# Designing a minibinder for a Rhodoferax AMP-binding enzyme

Target, an AMP-binding enzyme from Rhodoferax sp.: TGKVSEAAVIGVPDEIKGSAIVCVCVPMPGVAADAALQAELSQAVVHGMGASYRPRQVLLVSDLPKTRNMKIMRRVVRSVYRGDSPGDLSSLVNPETVAELQGKLTG

Starting minibinder: QNYLDAAELLRLRRLLARSAEKNTSFGDFADELSEIEEQGGSKEALEDLYNEFRIFGAIIRIFFPPSPRETEAFEEAEAAFESLIERAQ

Predicted complex (target, then binder):
């Protein structure tokens, strides 16, 4: 779509399906982090993969949790989404991203 | 019975890292694979990780169209994953 600079895709428990897809995306500079973007991204997944893969949620954030090697830490994203302890964070170089994600989920 | 070939695991880890040059989220799969190996490597755990790799990788490639090099590495990683899972029996 060209409107996302980074993304992490995780699976989370779902009461009906057993698991659900959540996409956590960082918009490109100048792109509004709004419901229209969320819908556009969700529709792109459905278009490319089919309706059964529609994400339960698309979250828009400023940055994703990363290691020193700039590797996106899907494990941390998943743990924060579920409200679980993220475990070992010694590799995490940008802990403020965790707080932002938590705020999006509670707020 | 679920002893994993260390050389094949290392190759798969490198292929996973190379498959996502534009987006580094695939690198975390290599770390998850190493954790499965350290815990004795069950076929069910490997199958679960492979399913995530296939599905989430496809979504990432929708957001970030891959280069030819990334596409080749992804296909090689799929083959290595399948081989590793078969040997886990």
């Amino acid at each position: 779509t060209g409107k996302v600079s980074e993304a992490a895709v995780i699976g989370v428990p779902d009461e009906i399906k057993g698991s659900a897809i959540v996409c956590v995306c960082v918009p490109m500079p100048g792109v509004a982090a709004d419901a229209a973007l969320q819908a556009e991204l969700s529709q792109a997944v459905v278009h490319g993969m089919g309706a059964s893969y529609r994400p339960r949620q698309v979250l828009l954030v400023s940055d994703l949790p990363k290691t020193r090697n700039m590797k996106i830490m899907r494990r941390v994203v998943r743990s924060v989404y579920r409200g679980d302890s993220p475990g070992d964070l010694s590799s995490l170089v940008n802990p403020e991203t965790v707080a932002e994600l938590q705020g999006k989920l509670t707020g | 019975q679920n002893y994993l070939d260390a050389a094949e695991l290392l190759r798969l880890r490198r292929l996973l890292a190379r498959s996502a040059e534009k987006n580094t989220s695939f690198g975390d799969f290599a770390d998850e694979l190493s954790e499965i190996e350290e815990q004795g490597g069950s076929k069910e755990a490997l199958e679960d990780l492979y399913n995530e790799f296939r599905i989430f990788g496809a979504i990432i490639r929708i957001f970030f169209p891959p280069s030819p090099r990334e596409t080749e590495a992804f296909e090689e990683a799929e083959a290595a994953f399948e081989s590793l899972i078969e040997r886990a029996q």

All structures and effects on binding here are a model's predictions, and none has been measured.

## Trial 1: Phe53Tyr

Predicted affinity with Phe53Tyr shows no real departure from the template, the best design so far. Neither ring makes steady contact with the target from this spot in the binder's third helix, so the added hydroxyl has little to offer. Some contacts rearrange elsewhere, to no net effect, and Phe53 stays.

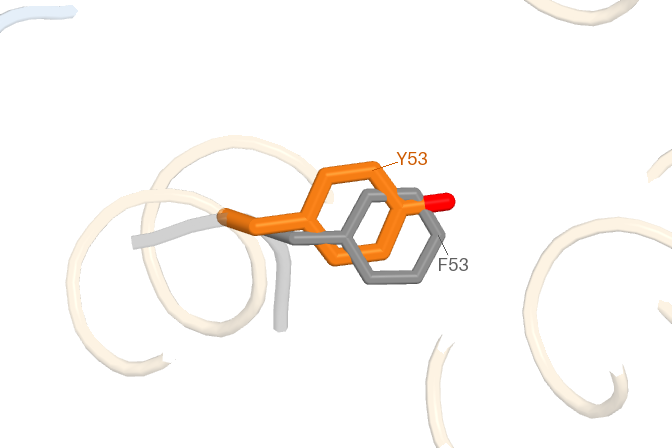
Phe53Tyr, with the old side chain in gray and the new in orange; target residues, blue in these close-ups, are too distant to appear. Here and below, any dashes link polar atoms that lie close in one sampled model; some don't hold up in repeat predictions, and the text doesn't count them.

## Trial 2: Asn51Thr

Relative to the template, Asn51Thr makes an equivalent predicted binder. In this pose, neither small polar residue reaches the target consistently from the third helix. The template keeps Asn51.

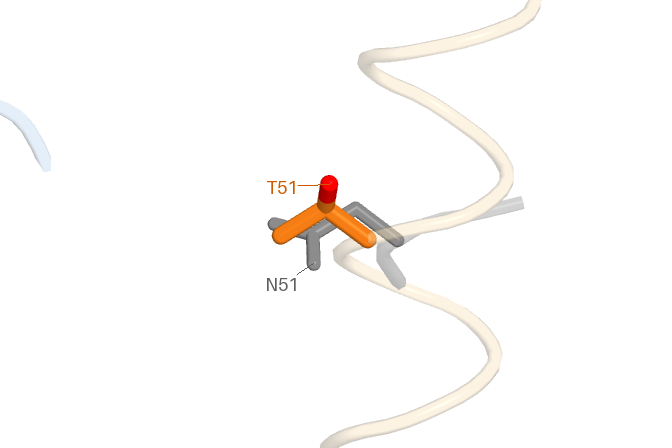
Asn51Thr, with no target residue near enough to draw.

## Trial 3: Ile62Arg

With Ile62Arg, the binder is expected to bind more avidly. Isoleucine, late in the third helix, lies against the target's Ala44, Gly48 and Met49. Arginine keeps only Ala44 of these, and its backbone hydrogen-bonds to that of the target's Thr1.

The pose also shifts. The binder's Glu52 gains contact with the target's Ile10 and a hydrogen bond to the Gly11 backbone, while binder residues 24 and 25 loosen their hold on the target's Ile72. The benefit may come from this reseating more than from the new charge. Arg62 joins the template.

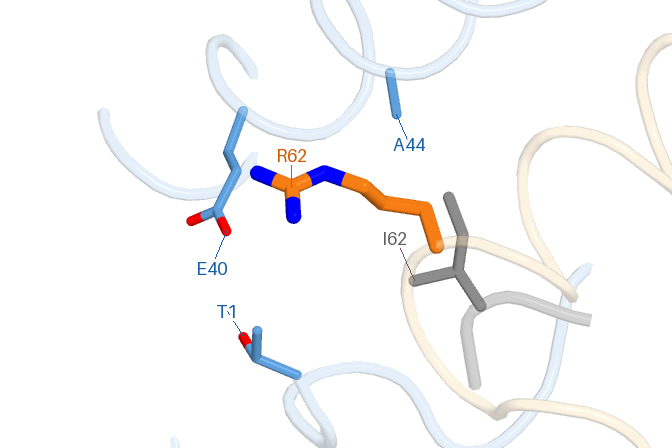
Ile62Arg beside target Thr1, Glu40 and Ala44, with the old binder laid onto the new pose.

## Trial 4: Ser25Arg

Ser25Arg brings a predicted improvement in affinity over the template. Both side chains in this binder loop only graze the target's Ile72, so direct contact does not explain it. Nearby, the binder's Asp28 gains hydrogen bonds to the backbone of the target's Ile72 and Arg75, which may outweigh a backbone bond lost between binder Phe63 and target Gly2. Arg25 is carried forward.

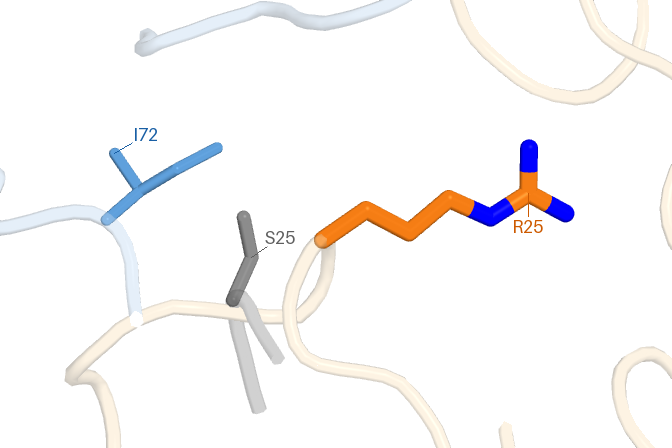
Ser25Arg beside target Ile72, with the old binder laid onto the new pose.

## Trial 5: Glu35Asp

Compared with the template, Glu35Asp yields a binder of about equal predicted strength. Glutamate, in the second helix, just brushes the target's Arg75, and the shorter aspartate has no steady contact. Such a marginal interaction probably contributes little. Glu35 remains.

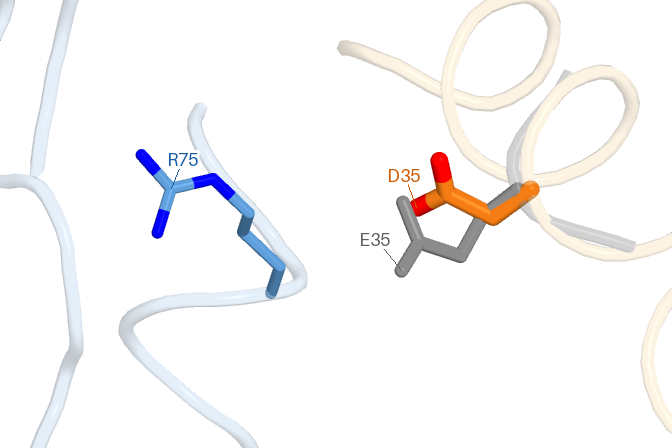
Glu35Asp near target Arg75.

## Trial 6: Glu32Ala

With Glu32Ala, the model suggests the binder may well hold on much as before. Glutamate forms salt bridges from the second helix to the target's Arg74 and Arg78, whereas alanine scarcely reaches Arg74. Salt bridges exposed to water often contribute little, and other binder acids already engage Arg74, which may explain the tolerance. The template retains Glu32.

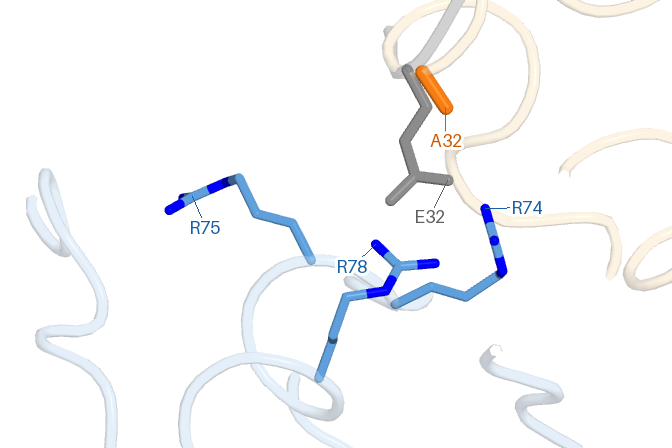
Glu32Ala with target Arg74, Arg75 and Arg78.

## Trial 7: Arg54His

Predicted affinity declines from the template with Arg54His. Both residues rest against the target's Met49 from the third helix, so the contacts give no clear reason. Arginine's long, flexible chain may cover the methionine better than a compact ring does. Arg54 stays.

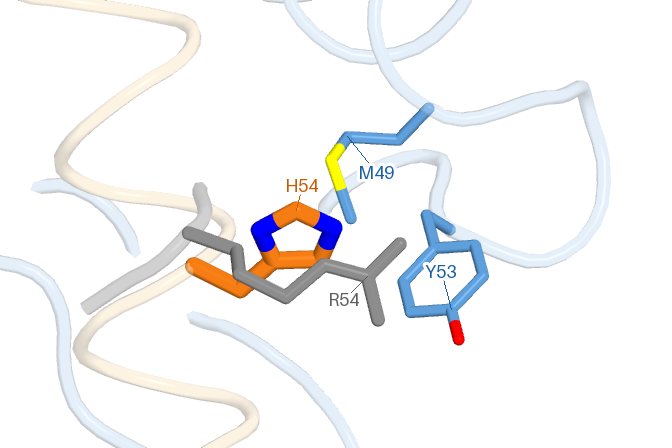
Arg54His with target Met49 and Tyr53.

## Trial 8: Gly27Asp

Relative to the template, Gly27Asp makes a poorer predicted binder. Glycine, in the loop before the second helix, lightly touches the target's Lys71 and Ile72. Aspartate only skims Lys71, forming no salt bridge. Meanwhile the binder's Thr24 loses its hydrogen bond to the target's Met70 backbone and its packing against Met70 and Lys71. The loop probably relies on glycine's small size or backbone freedom, and Gly27 is kept.

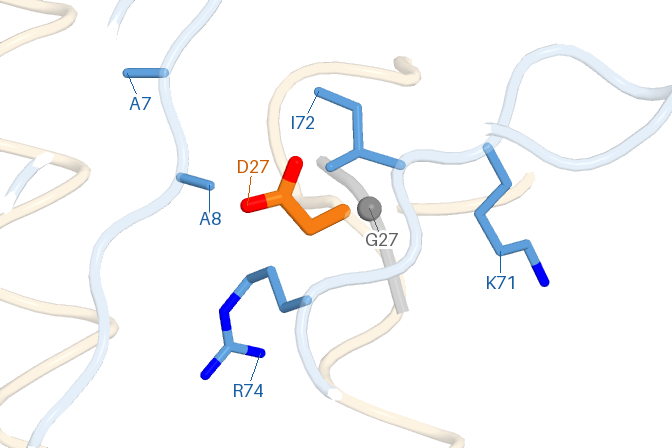
Gly27Asp with target Ala7, Ala8, Lys71, Ile72 and Arg74.

## Trial 9: Phe56Ile

With Phe56Ile, the binder is expected to bind less avidly. Both residues pack from the third helix onto Ala7 and Val9 in a target strand. However, the binder's Glu52 loses contact with target Val9, and its Ile59 with target Cys23, although its Arg25 gains a hydrogen bond to the target's Ser5 backbone. A broad, flat ring may seat the helix better than a branched chain. Phe56 stays.

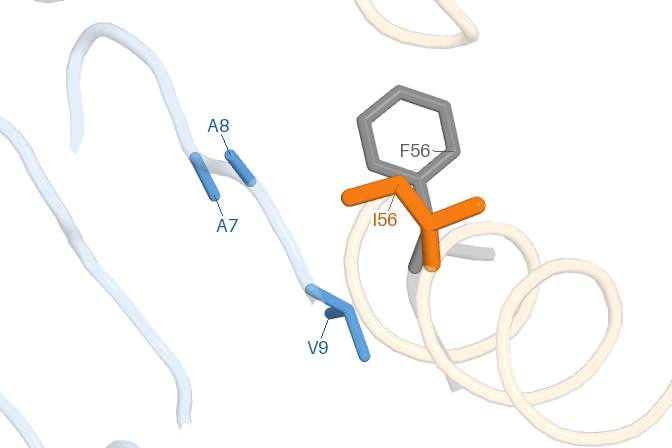
Phe56Ile against target Ala7, Ala8 and Val9.

## Trial 10: Asp28Met

Asp28Met causes a steep decline in predicted affinity from the template. From the second helix, aspartate hydrogen-bonds to the backbone of the target's Arg74 and Arg75 and forms a salt bridge with Arg74. It also makes a backbone-to-backbone bond with the target's Ile72 and packs against Lys71, Met73 and Arg74.

Methionine merely leans on Ile72 and Arg74, and the binder's Phe56 loses touch with target Val9. A hydrophobic side chain apparently cannot replace a carboxylate that satisfies both backbone groups and a positive charge. Asp28 is retained.

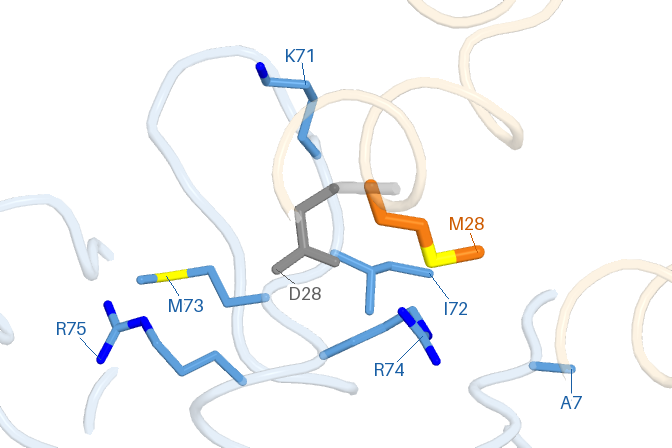
Asp28Met with target Ala7 and the stretch from Lys71 to Arg75.

## Trial 11: Asp28Glu

Set against the template, Asp28Glu gives a weaker predicted binder. Glutamate preserves the backbone bond to the target's Ile72 and the contact with Met73, but its salt bridge goes to Arg75 instead of Arg74. The hydrogen bonds to both arginines' backbones disappear. Keeping the charge seems to soften the loss compared with methionine, yet the extra carbon probably misplaces the carboxylate. Asp28 stays.

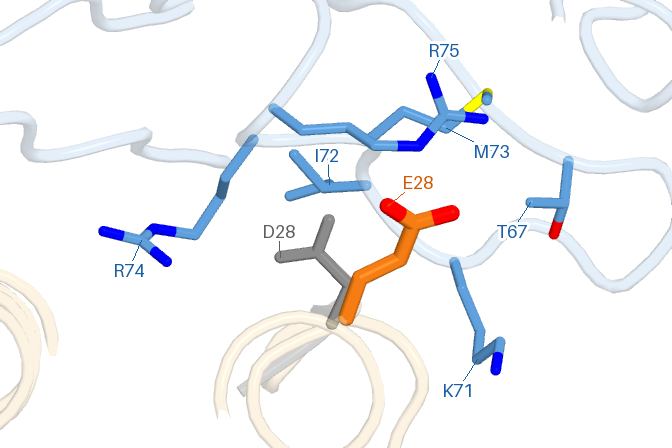
Asp28Glu with target Thr67 and the stretch from Lys71 to Arg75.

## Trial 12: Ile55Leu

With Ile55Leu, the binder is predicted to bind far less avidly. Both isomers reach from the third helix into a hydrophobic patch formed by the target's Val9, Ile21, Val45, Met49 and Tyr53. Elsewhere, binder Arg25 gains a hydrogen bond to the target's Ser5 backbone. These contacts do not explain the drop, though the patch may be sensitive to where a side chain branches. Ile55 remains.

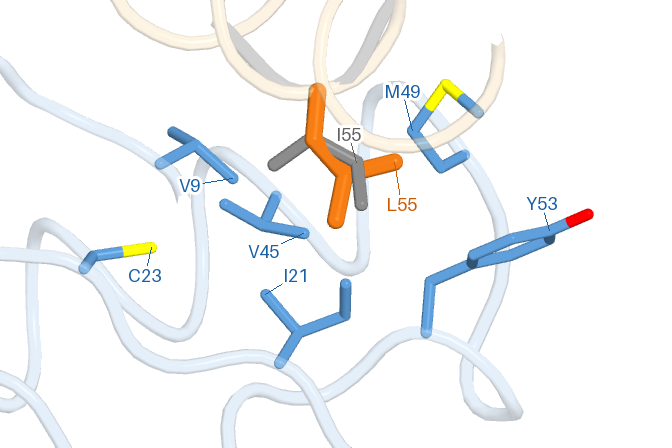
Ile55Leu among target Val9, Ile21, Cys23, Val45, Met49 and Tyr53.

## Trial 13: Ala58Leu

Predicted affinity improves greatly over the template with Ala58Leu. From the third helix, alanine hardly reaches the target's Ala44, Gly48 and Met49. Leucine packs against Ala44 and Gly48, whose small size leaves room on the target helix for a larger nonpolar group.

The binder's Ile59 also picks up the target's Cys25 and Leu41, and binder Arg25 hydrogen-bonds to the target's Ser5 backbone. Filling the gap plausibly tightens the surrounding interface. Leu58 enters the template.

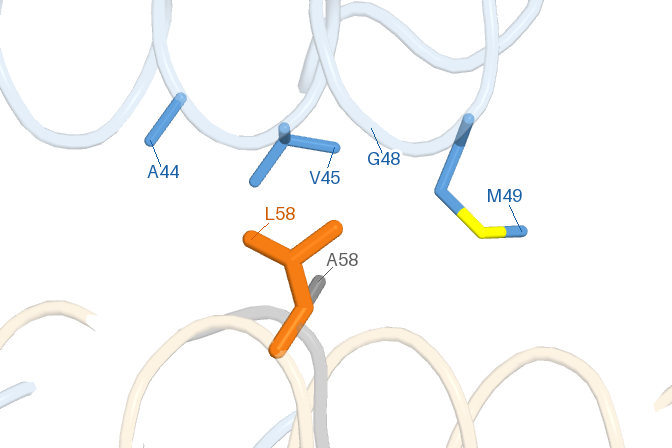
Ala58Leu facing target Ala44, Val45, Gly48 and Met49.

## Trial 14: Phe56Glu

Relative to the template, Phe56Glu makes a much poorer predicted binder. Glutamate keeps the ring's partners, target Ala7 and Val9, and adds contact with Ala8, a hydrogen bond to the Val9 backbone and a salt bridge to Arg74. Elsewhere, the binder's Asp28 pairs with target Lys71, but its Thr24 lets go of Met70 and Lys71.

The new polar contacts probably cannot repay the cost of losing the ring and placing a charge against a nonpolar surface. As with isoleucine, the result points to a preference for a large aromatic group. Phe56 is kept.

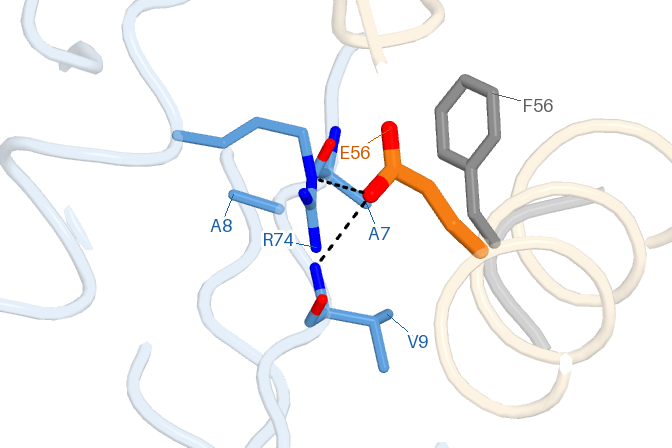
Phe56Glu with target Ala7, Ala8, Val9 and Arg74.

## Trial 15: Glu32Asp

With Glu32Asp, the binder is expected to bind about as before. Aspartate preserves the salt bridges to the target's Arg74 and Arg78, while binder Arg25 and Ile60 lose contacts with target Ser5 and Glu6, respectively. Since alanine was also tolerated, this position seems undemanding. Glu32 stays.

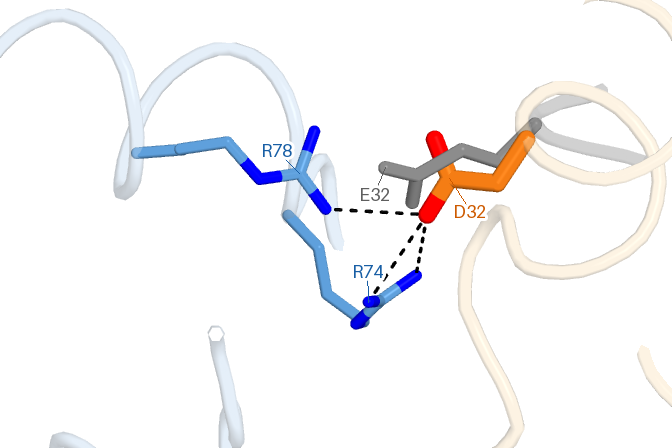
Glu32Asp with target Arg74 and Arg78.

## Trial 16: Leu58Pro

Leu58Pro brings a sharp fall in predicted affinity from the template. Leucine packs on the target's Ala44 and Gly48, but with proline the model cannot place the binder reliably, so its contacts are unknown. Proline lacks the backbone NH that a helix needs and may distort the third helix. Leu58 remains.

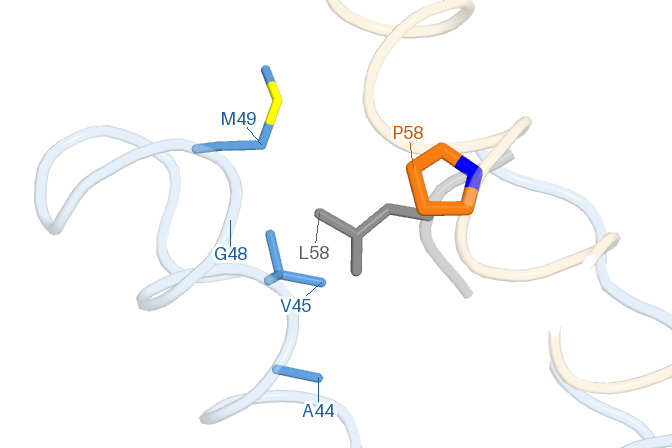
Leu58Pro near target Ala44, Val45, Gly48 and Met49, with the variant laid onto the earlier design's pose.

## The final design

The best design combines Ser25Arg, Ala58Leu and Ile62Arg. It is predicted to bind far better than the starting minibinder, and its interface is modelled with confidence.

Final sequence: QNYLDAAELLRLRRLLARSAEKNTRFGDFADELSEIEEQGGSKEALEDLYNEFRIFGLIIRRFFPPSPRETEAFEEAEAAFESLIERAQ

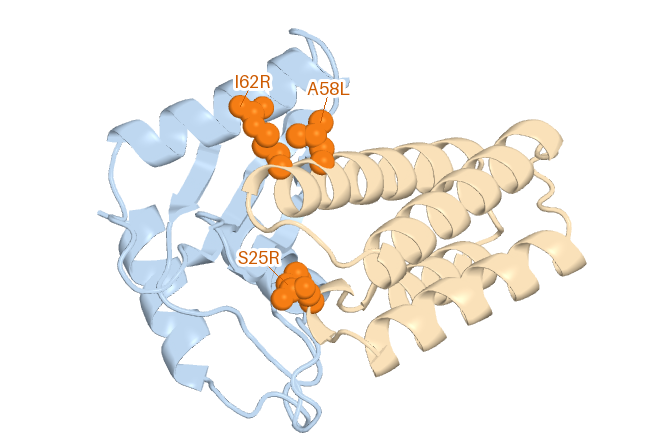
The final complex, with the target in pale blue, the binder in pale orange and the side chains that differ from the start as orange spheres.

## What this target wants from a binder

The predictions favor closely fitted hydrophobic residues along the binder's third helix: isoleucine at 55 for the patch around target Val9, Ile21, Val45 and Met49, phenylalanine at 56 over Ala7 and Val9, and leucine at 58 against Ala44 and Gly48. The binder's Ile59, Phe63 and Phe64 extend this surface, though no trial tests them.

The favored polar anchor is the binder's Asp28, whose short acidic side chain meets both the charge of target Arg74 and the backbone of Arg74 and Arg75. Glycine is preferred just before it, at 27. Arginine is favored at binder positions 25, 54 and 62, for less certain reasons, while 32, 35, 51 and 53 tolerate the substitutions tried.

The predictions argue against charge at 56, proline at 58, and a longer or nonpolar residue at 28. They also advise caution with conservative swaps at close-fitting positions, where even exchanging isoleucine for leucine can carry a large predicted cost.